# Tuning a nanobody against a Pseudomonas DUF4440 protein

The target is a DUF4440 domain-containing protein from Pseudomonas: MQSGEPQQVAALYSDDAILLPTLSSKPRLTAESRIDYFKGFLSKQPSGVLNTYHVTQGCNMVNLSGLYTFTFARTGEKVPARYSFTYRLDAGHWLIHSHHSSLLPGS

The starting binder is a nanobody: QVQLVESGGGLVQPGGSLRLSCAASRSISSVYPMGWYRQAPGKERESVASHGIAGLTYYADSVKGRFTISRDNAKNTVYLQMNSLKPEDTAVYYCTTHGVVDFARSWGQGTQVTVSS

Structure prediction before any mutation:
Amino acid sequence: MQSGEPQQVAALYSDDAILLPTLSSKPRLTAESRIDYFKGFLSKQPSGVLNTYHVTQGCNMVNLSGLYTFTFARTGEKVPARYSFTYRLDAGHWLIHSHHSSLLPGS
Amino acid sequence: QVQLVESGGGLVQPGGSLRLSCAASRSISSVYPMGWYRQAPGKERESVASHGIAGLTYYADSVKGRFTISRDNAKNTVYLQMNSLKPEDTAVYYCTTHGVVDFARSWGQGTQVTVSS
């Protein structure tokens, strides 16, 4: 399985997932739109660190919110950001149903 | 990247038990889901059990009541206790995880479980 392919990253999201990415003003509401976003994102050779997290549990959903930082190896740029993920259990798979990410103020 | 190494597979008689272990090569945040999939010859890989965020667990209907997933975050290890094994449990069992900042699912190499008399 080839790591870092846009299709493989998008497959971590449910078919009806909502991605509100830090680096695009466009909401990504379809698998095609999410693949398009990740094509650009992955070309920068990102790596991420989960700085903090807060967990809220529902029945078949979990919200994970906090701070993370992306570093892009190609440019050396660091992007500290806030996130909110909602994972949903879909037919035995924990998939991302909602992902909101925004720049950390003052960064 | 995290490397995942499964162990504990083997040959066991119907009704027997095995305990699978999956050790991660480095510390993984306790909020990242970890789980087990299996693949029998000629079949698609299927989800067996998962230990998700906040400890919420999932089990496939075919293994409920017989398999138990547990996690030791201090050892970066997830376990699958398999009891009352049946021939249909025969498969390669794979450990997997993905984190919120990982860009693909990480998979182990797999461990063979064979249930046969």
């Amino acid at each position: 399985m080839q790591s870092g392919e846009p299709q493989q990253v998008a497959a971590l999201y449910s078919d009806d997932a909502i991605l509100l990415p830090t680096l695009s003003s466009k909401p990504r509401l379809t698998a095609e739109s999410r693949i398009d976003y990740f094509k650009g994102f992955l070309s920068k050779q990102p790596s991420g660190v989960l700085n903090t997290y807060h967990v809220t549990q529902g029945c078949n959903m979990v919200n994970l919110s906090g701070l993370y930082t992306f570093t892009f190896a190609r440019t050396g740029e660091k992007v500290p950001a806030r996130y909110s993920f909602t994972y949903r259990l879909d037919a035995g798979h924990w998939l991302i149903h909602s992902h909101h990410s925004s720049l950390l103020p003052g960064s | 990247q995290v490397q995942l190494v499964e162990s504990g597979g083997g040959l066991v008689q119907p009704g027997g038990s095995l305990r699978l272990s999956c050790a991660a090569s480095r510390s993984i945040s306790s909020v990242y889901p970890m789980g087990w999939y299996r693949q029998a010859p000629g079949k698609e890989r299927e989800s067996v059990a998962s230990h998700g965020i906040a400890g919420l667990t999932y089990y496939a209907d075919s293994v409920k009541g017989r398999f138990t997933i547990s996690r030791d975050n201090a050892k970066n290890t997830v376990y699958l206790q398999m009891n009352s094994l049946k021939p249909e449990d025969t498969a390669v069992y794979y450990c997997t995880t993905h984190g919120v900042v990982d860009f693909a699912r990480s998979w182990g190499q797999g461990t063979q479980v064979t249930v046969s008399s």

The site lies mostly on the target's strands, with helices and loops contributing. It offers aliphatic side chains such as L50, V55, V62 and L64, aromatic rings such as Y68, F70, Y87 and W94, and polar groups at Q57 and H93. The nanobody meets it with its three binding loops, CDR1 to CDR3, and part of its framework.

Nothing here is measured in a lab: both the structures and the effect of each mutation are computed predictions. Residues are numbered sequentially along each chain, not by an antibody scheme. Every mutation is in the binder, and each trial is built on and compared with the running best.

## Trial 1: V to N at position 31, P to I at position 33

What happens when CDR1 trades a valine for asparagine and a proline for isoleucine? Predicted binding is reduced, and the starting design stays.

Binder V31 rests against target Y53 and L64, while P33 has no consistent partner. The variant cannot be placed reliably, so its contacts are unknown. A polar amide may suit that hydrophobic patch poorly, but this trial cannot separate the mutations.

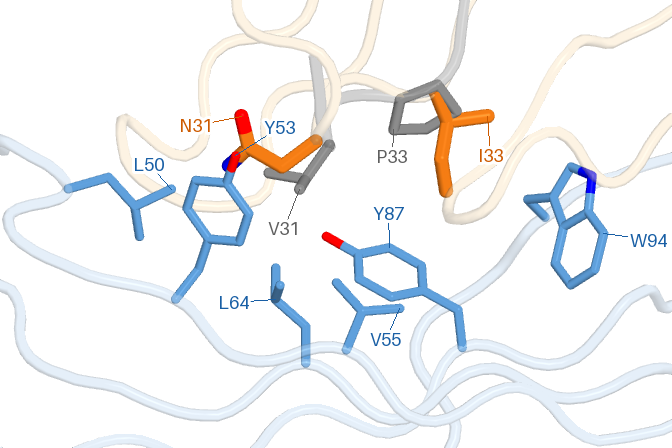
V to N at position 31 and P to I at position 33 are laid onto the earlier pose near target Y53, L64, Y87 and W94, with old side chains gray, new ones orange and target residues blue. Only one of the repeated predictions is pictured each time, with dashes for its possible hydrogen bonds; only those that persist from model to model count as bonds in the text.

## Trial 2: V to N at position 31

How does the CDR1 asparagine fare alone? It scores below the starting design and is dropped.

Again no dependable pose emerges. Replacing the valine is enough to do harm, probably because target Y53 and L64 offer an amide little in return for the water it must shed.

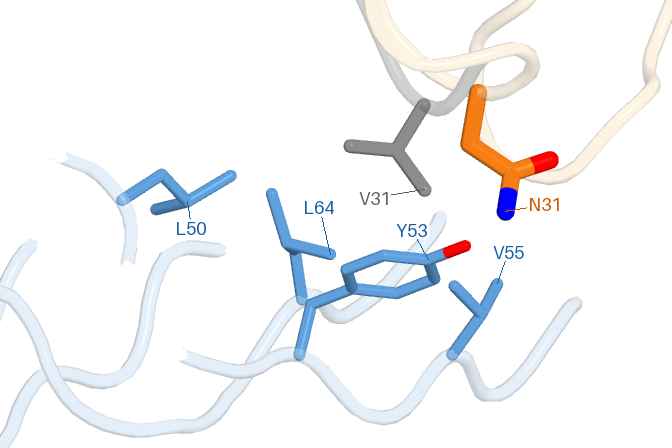
V to N at position 31 is laid onto the earlier pose beside target L50, Y53, V55 and L64.

## Trial 3: A to G at position 54

Does removing a methyl group from CDR2 matter? Predicted affinity rises, and this variant becomes the running best.

The alanine sits against target Q57, whereas the glycine only grazes V55 and Q57, so contacts do not explain the gain. Glycine can adopt backbone angles that are costly for other residues, which may let the loop settle more comfortably.

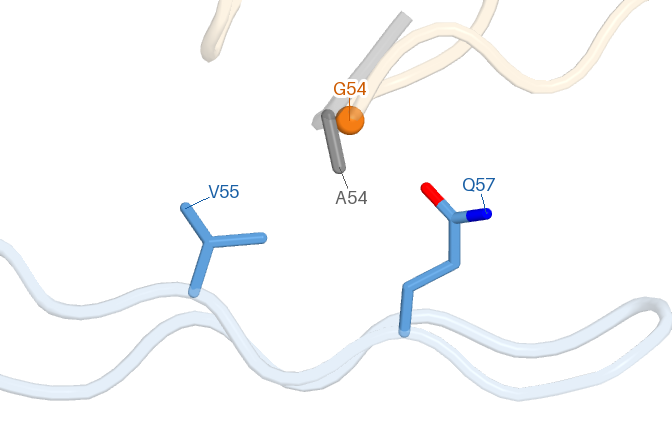
A to G at position 54 appears beside target V55 and Q57.

## Trial 4: V to N at position 31, with G54 in place

What does the CDR1 asparagine do now that CDR2 has changed? It underperforms in silico, so V31 stays.

The valine still lies on target Y53 and L64, and without it the binder's placement is uncertain. The apparent preference for a nonpolar side chain holds in both backgrounds.

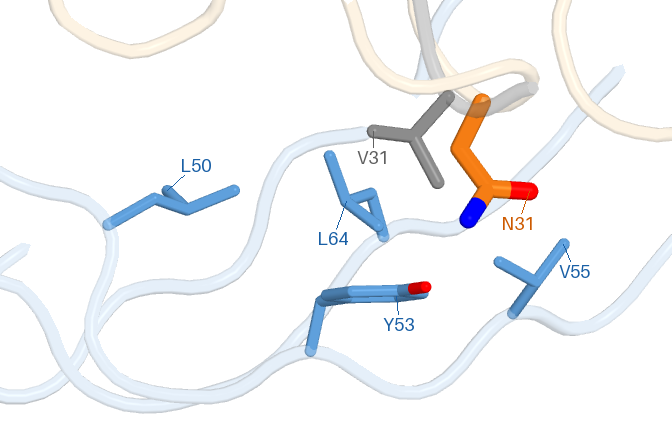
V to N at position 31 is shown with target L50, Y53, V55 and L64.

## Trial 5: S to G at position 50

What follows when a CDR2 serine becomes glycine? Predicted affinity falls sharply, and the serine is retained.

Binder S50 forms a hydrogen bond with target W94, and the variant has no trustworthy pose. Glycine removes the hydroxyl and loosens the backbone, either of which could account for the loss. Even a small polar residue can matter in a largely hydrophobic interface.

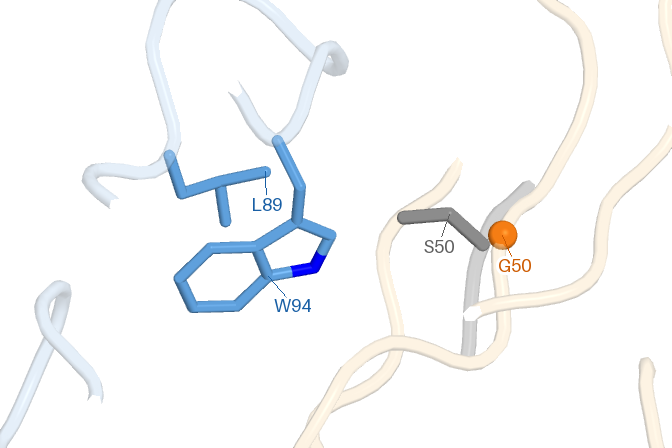
S to G at position 50 is shown near target L89 and W94.

## Trial 6: G to L at positions 52 and 54

How does CDR2 respond to leucines in place of two glycines? The variant scores far below the running best and is set aside.

Binder G52 just brushes target W94, as G54 does V55 and Q57. The leucine variant finds no convincing placement. Light contact need not mean spare room: the leucines may crowd the interface or distort the loop, though neither is tested alone.

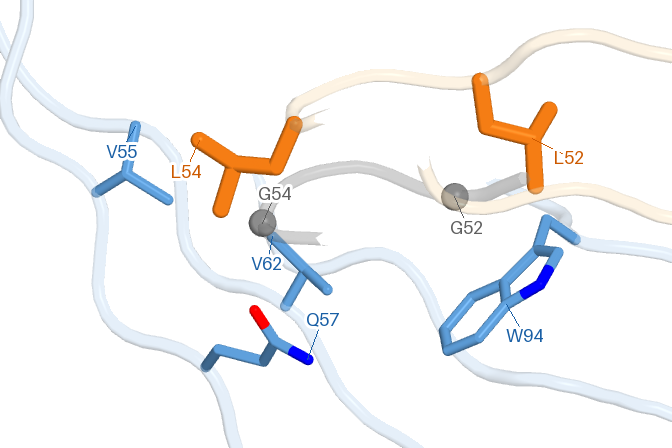
G to L at positions 52 and 54 is shown among target V55, Q57, V62 and W94.

## Trial 7: V to N at position 101

What does a valine-to-asparagine swap do in CDR3? It is predicted to weaken binding greatly and is not kept.

Binder V101 nestles against target G48 and Y68, while the asparagine variant cannot be positioned with confidence. The side chains are similar in size, which points to polarity as the likely problem.

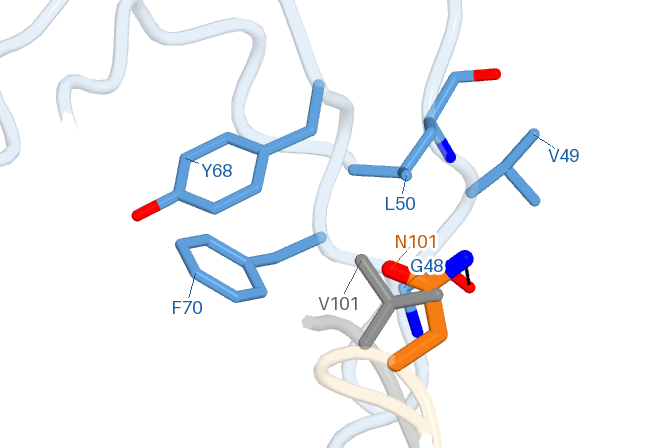
V to N at position 101 is shown with target G48, V49, L50, Y68 and F70.

## Trial 8: I to V at position 53, V to L at position 101

What if an aliphatic side chain shrinks in CDR2 while another grows in CDR3? Predicted binding is essentially unchanged, and the running best stands.

At binder position 53, valine keeps isoleucine's contacts with target V62 and Y87 but loses V55. At 101, leucine keeps target G48 and Y68 and adds V49, L50 and F70. Both swaps may be neutral, or a loss may offset a gain.

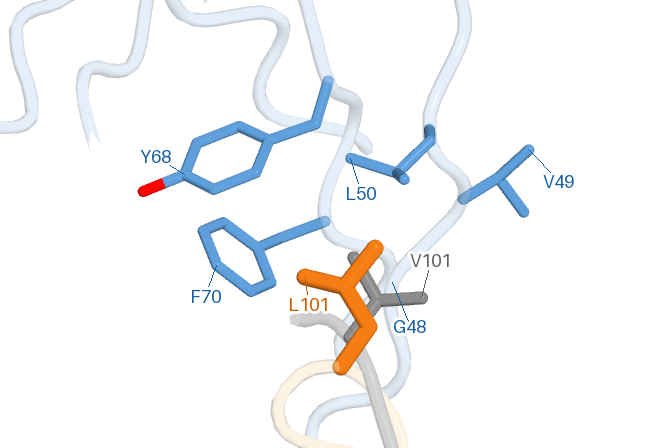
V to L at position 101 is shown against target G48, V49, L50, Y68 and F70.

## Trial 9: H to D at position 98, A to L at position 104

How do a short acid and a bulkier hydrophobic residue affect CDR3? Predicted affinity falls, so neither is carried forward.

Binder H98 leans on target L12, which A104 only skims. The variant's pose is unresolved. Aspartate may cover the target leucine poorly, or the new leucine may lack room, and the paired change leaves both explanations open.

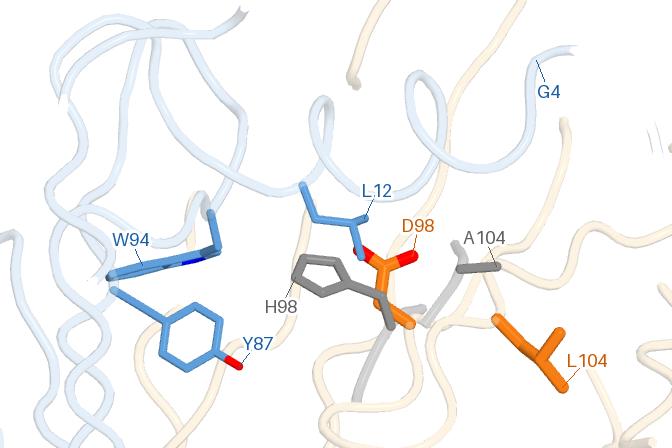
H to D at position 98 and A to L at position 104 appear with target G4, L12, Y87 and W94.

## Trial 10: I to M at position 53, L to I at position 56, R to Y at position 105

What comes of reshaping two CDR2 side chains and adding a ring to CDR3? The combination underperforms in silico and is discarded.

Binder M53 exchanges target V55 for W94, while I56 keeps Q57 but loses W94. Y105 lies against target Q8, V9 and L12, where arginine only brushed L12, W94 and L95.

The whole pose also shifts. Binder Y32 reaches target L50, and V100 leaves target L50, L64 and Y87 for L12 and I96. The new contacts apparently fail to repay the packing that is disturbed.

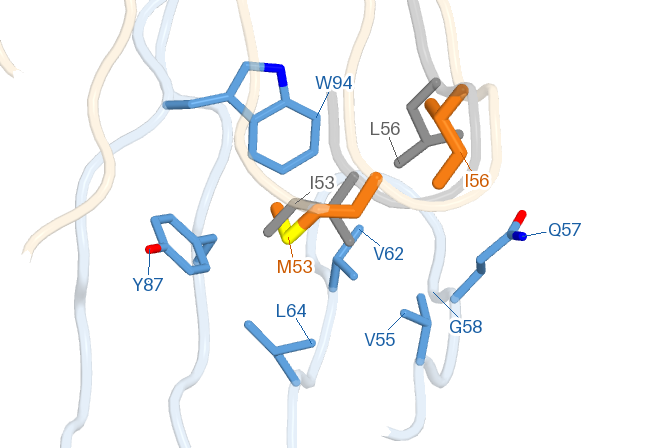
I to M at position 53 and L to I at position 56 appear with target V55, Q57, V62, Y87 and W94.

## Trial 11: G to N at position 99

Does giving a CDR3 glycine an amide side chain make a difference? The variant scores about level with the running best, which keeps G99.

Neither residue touches the target consistently. Elsewhere, binder H98 gains a hydrogen bond to target Y87, and binder Y32 and F103 meet target L50 and V9, respectively. Extra modelled contacts do not necessarily raise predicted affinity.

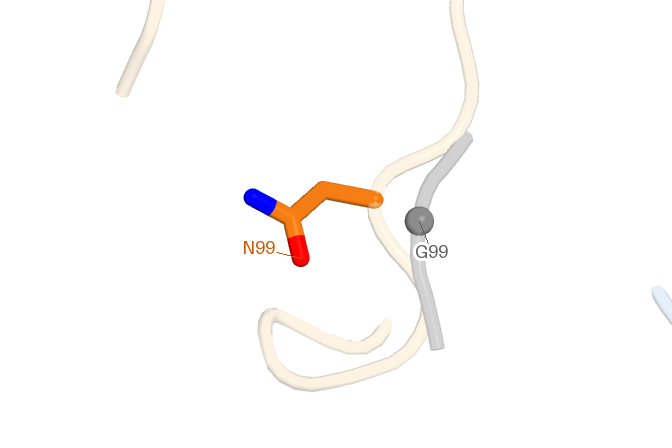
G to N at position 99 is shown with no target residue near enough to draw.

## Trial 12: P to I at position 33, V to I at position 101

What do new isoleucines in CDR1 and CDR3 bring? Predicted binding is improved, and both enter the running best.

Where proline had no stable contact, binder I33 packs against target Y87 and W94, whose broad rings suit an aliphatic partner. I101 keeps target G48 and trades Y68 for V49 and L50. Either mutation could supply the gain. I33 also appeared in trial 1, where the asparagine at 31 may have masked any benefit.

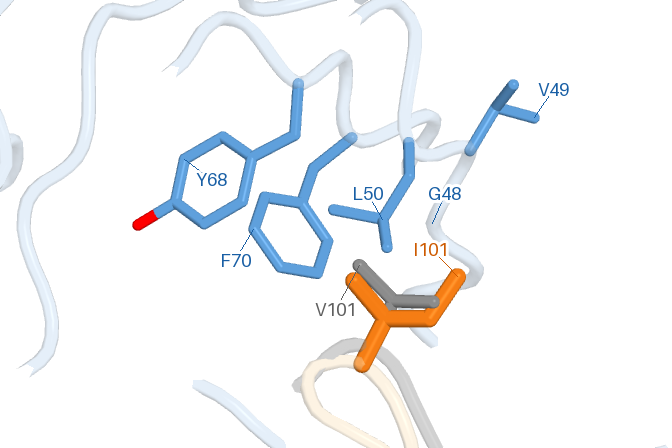
V to I at position 101 is shown beside target G48, V49, L50, Y68 and F70.

## Trial 13: L to I at position 56, I to V at position 101, A to G at position 104

What results from moving a side-chain branch in CDR2 and trimming two CDR3 residues? Predicted affinity holds about steady, and the running best is unaltered.

Binder I56 touches target Q57, V62 and W94, just as leucine does. V101 returns to target G48 and Y68, and G104 merely grazes Q8 and L12 where alanine rested on Q8. That valine can return without a net cost hints that I33 mattered more in trial 12, although the accompanying mutations prevent a firm conclusion.

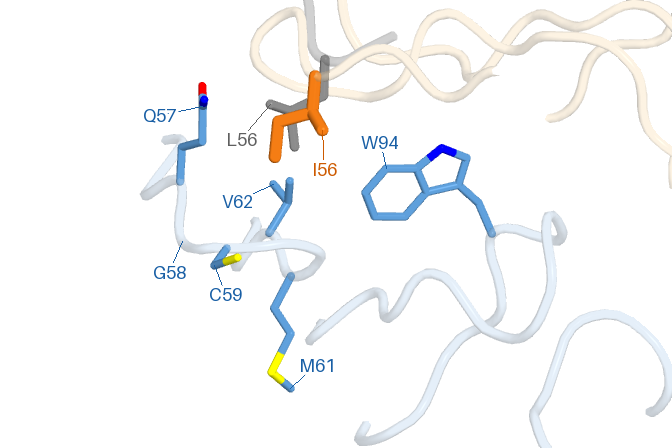
L to I at position 56 is shown near target Q57, V62 and W94.

## Trial 14: G to P at position 52, H to R at position 98

How does the design fare with a rigid proline in CDR2 and a long, positive arginine in CDR3? It scores below the running best and is not adopted.

Binder P52 sits more fully on target W94 than glycine did. R98 keeps the L12 contact and adds hydrogen bonds to the target backbone at L12 and W94. Binder V31 gains target L50, while V100 loses Y87. These contacts do not readily explain the decline; loop strain or the cost of burying a charge might.

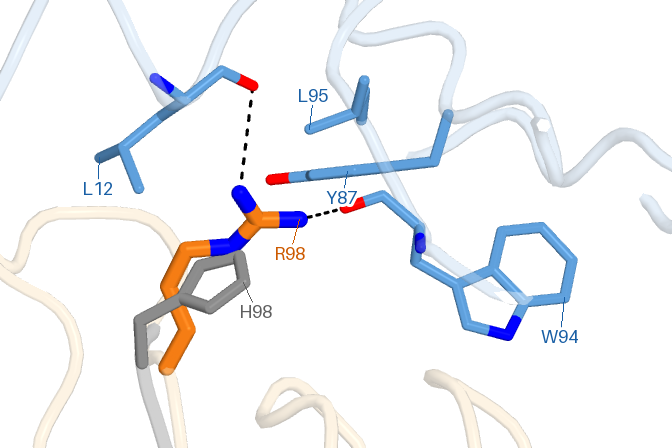
H to R at position 98 is shown with target L12, Y87, W94 and L95.

## Trial 15: I to S at position 33, I to V at position 101, R to G at position 105

What happens when three side chains across CDR1 and CDR3 get smaller? Predicted binding is greatly reduced, and all three mutations are rejected.

In the running best, I33 covers target Y87 and W94, I101 meets G48, V49 and L50, and R105 lightly touches L12, W94 and L95. The variant gives no reliable pose. Since valine at 101 is tolerated in other designs, suspicion falls on the small, polar serine or the loss of arginine.

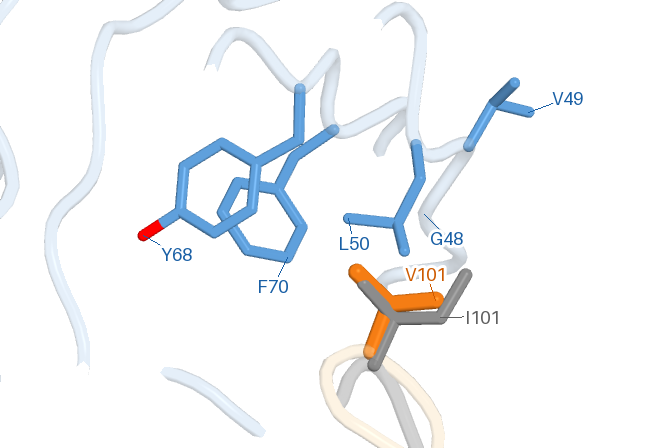
I to V at position 101 appears beside target G48, V49, L50, Y68 and F70.

## Trial 16: I to V at position 53, L to I at position 56, Y to D at position 58

How does CDR2 take two conservative swaps plus an acid in place of a ring? Predicted affinity falls steeply, leaving the running best as it is.

Binder I53 normally contacts target V55, V62 and Y87, L56 contacts Q57, V62 and W94, and Y58 lies over L89 and G92. Where the variant sits is uncertain. V53 and I56 have each appeared in a neutral trial, so the likeliest cause is aspartate, which puts a charge where a flat ring covered a leucine.

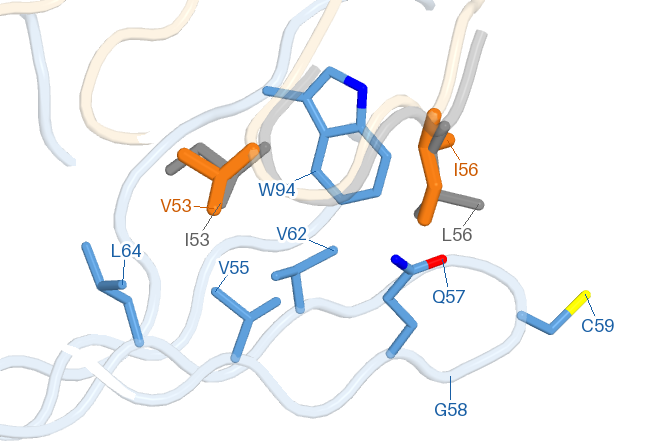
L to I at position 56 and I to V at position 53 appear with target V55, Q57, V62 and W94.

## Trial 17: Y to D at position 32, H to E at position 98, A to G at position 104

What is the effect of acids in CDR1 and CDR3, together with a new CDR3 glycine? The variant outperforms the running best in silico and replaces it.

Binder position 32 has no lasting contact before or after. E98 rests on target L12 as histidine did, and G104 gives up Q8 for a light touch on L12. Nearby, binder V100 gains target Y68 but loses L64 and Y87, and I101 loses L50. Binder F103 gains target S47, and R105 settles onto L12.

Glutamate is longer than the aspartate of trial 9 and may reach the leucine while keeping its charge in water. Position 104 also differs between those trials, however, so no single mutation earns the credit.

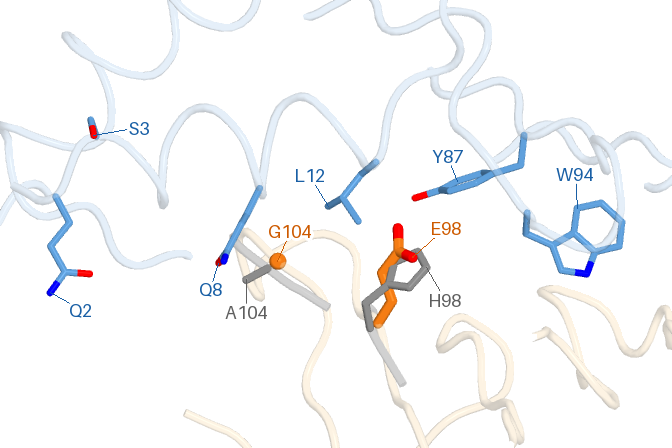
H to E at position 98 and A to G at position 104 appear with target Q8, L12, Y87 and W94.

## The final design

The overall best comes from trial 17 and scores far above the start in predicted binding. It carries Y to D at position 32, P to I at 33, A to G at 54, H to E at 98, V to I at 101 and A to G at 104.

Its sequence is: QVQLVESGGGLVQPGGSLRLSCAASRSISSVDIMGWYRQAPGKERESVASHGIGGLTYYADSVKGRFTISRDNAKNTVYLQMNSLKPEDTAVYYCTTEGVIDFGRSWGQGTQVTVSS

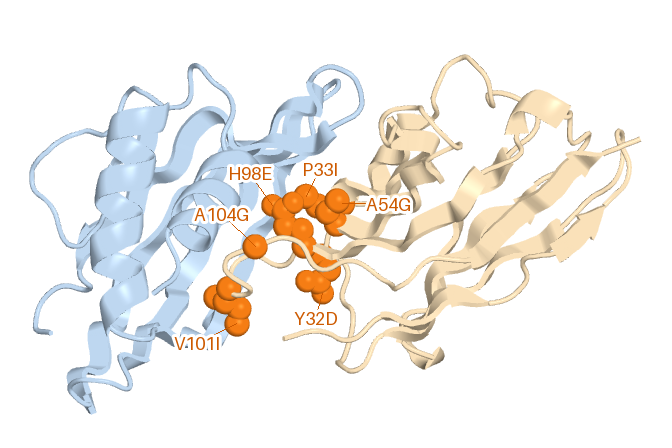
The final complex has the target in pale blue, the binder in pale orange and the side chains that differ from the start as orange spheres.

## What this target wants from a binder

The predictions favor aliphatic side chains against the target's strands: binder V31 on Y53 and L64, I33 on Y87 and W94, I53 and L56 around V62, and I101 on G48 and V49. Valine, leucine and isoleucine all appear acceptable at 101. Binder V100 and F103, never varied, extend the hydrophobic surface toward target F85 and F41, and a ring seems preferred at binder position 58, over target L89 and G92.

Modelled hydrogen bonds complement this packing. Binder S50, paired with target W94, is worth preserving, and the untested framework residues Y37 and S47 bond to target H93 and the G92 backbone. Glycine is favored at binder position 54 and is the safest choice at 52. D32, E98 and G104 are supported only as a group.

The predictions argue most directly against asparagine at binder positions 31 and 101 and glycine at 50. With less certainty, because the mutations came in combinations, they also discourage bulk at 52 and 54, serine at 33, aspartate at 58, and aspartate or arginine at 98.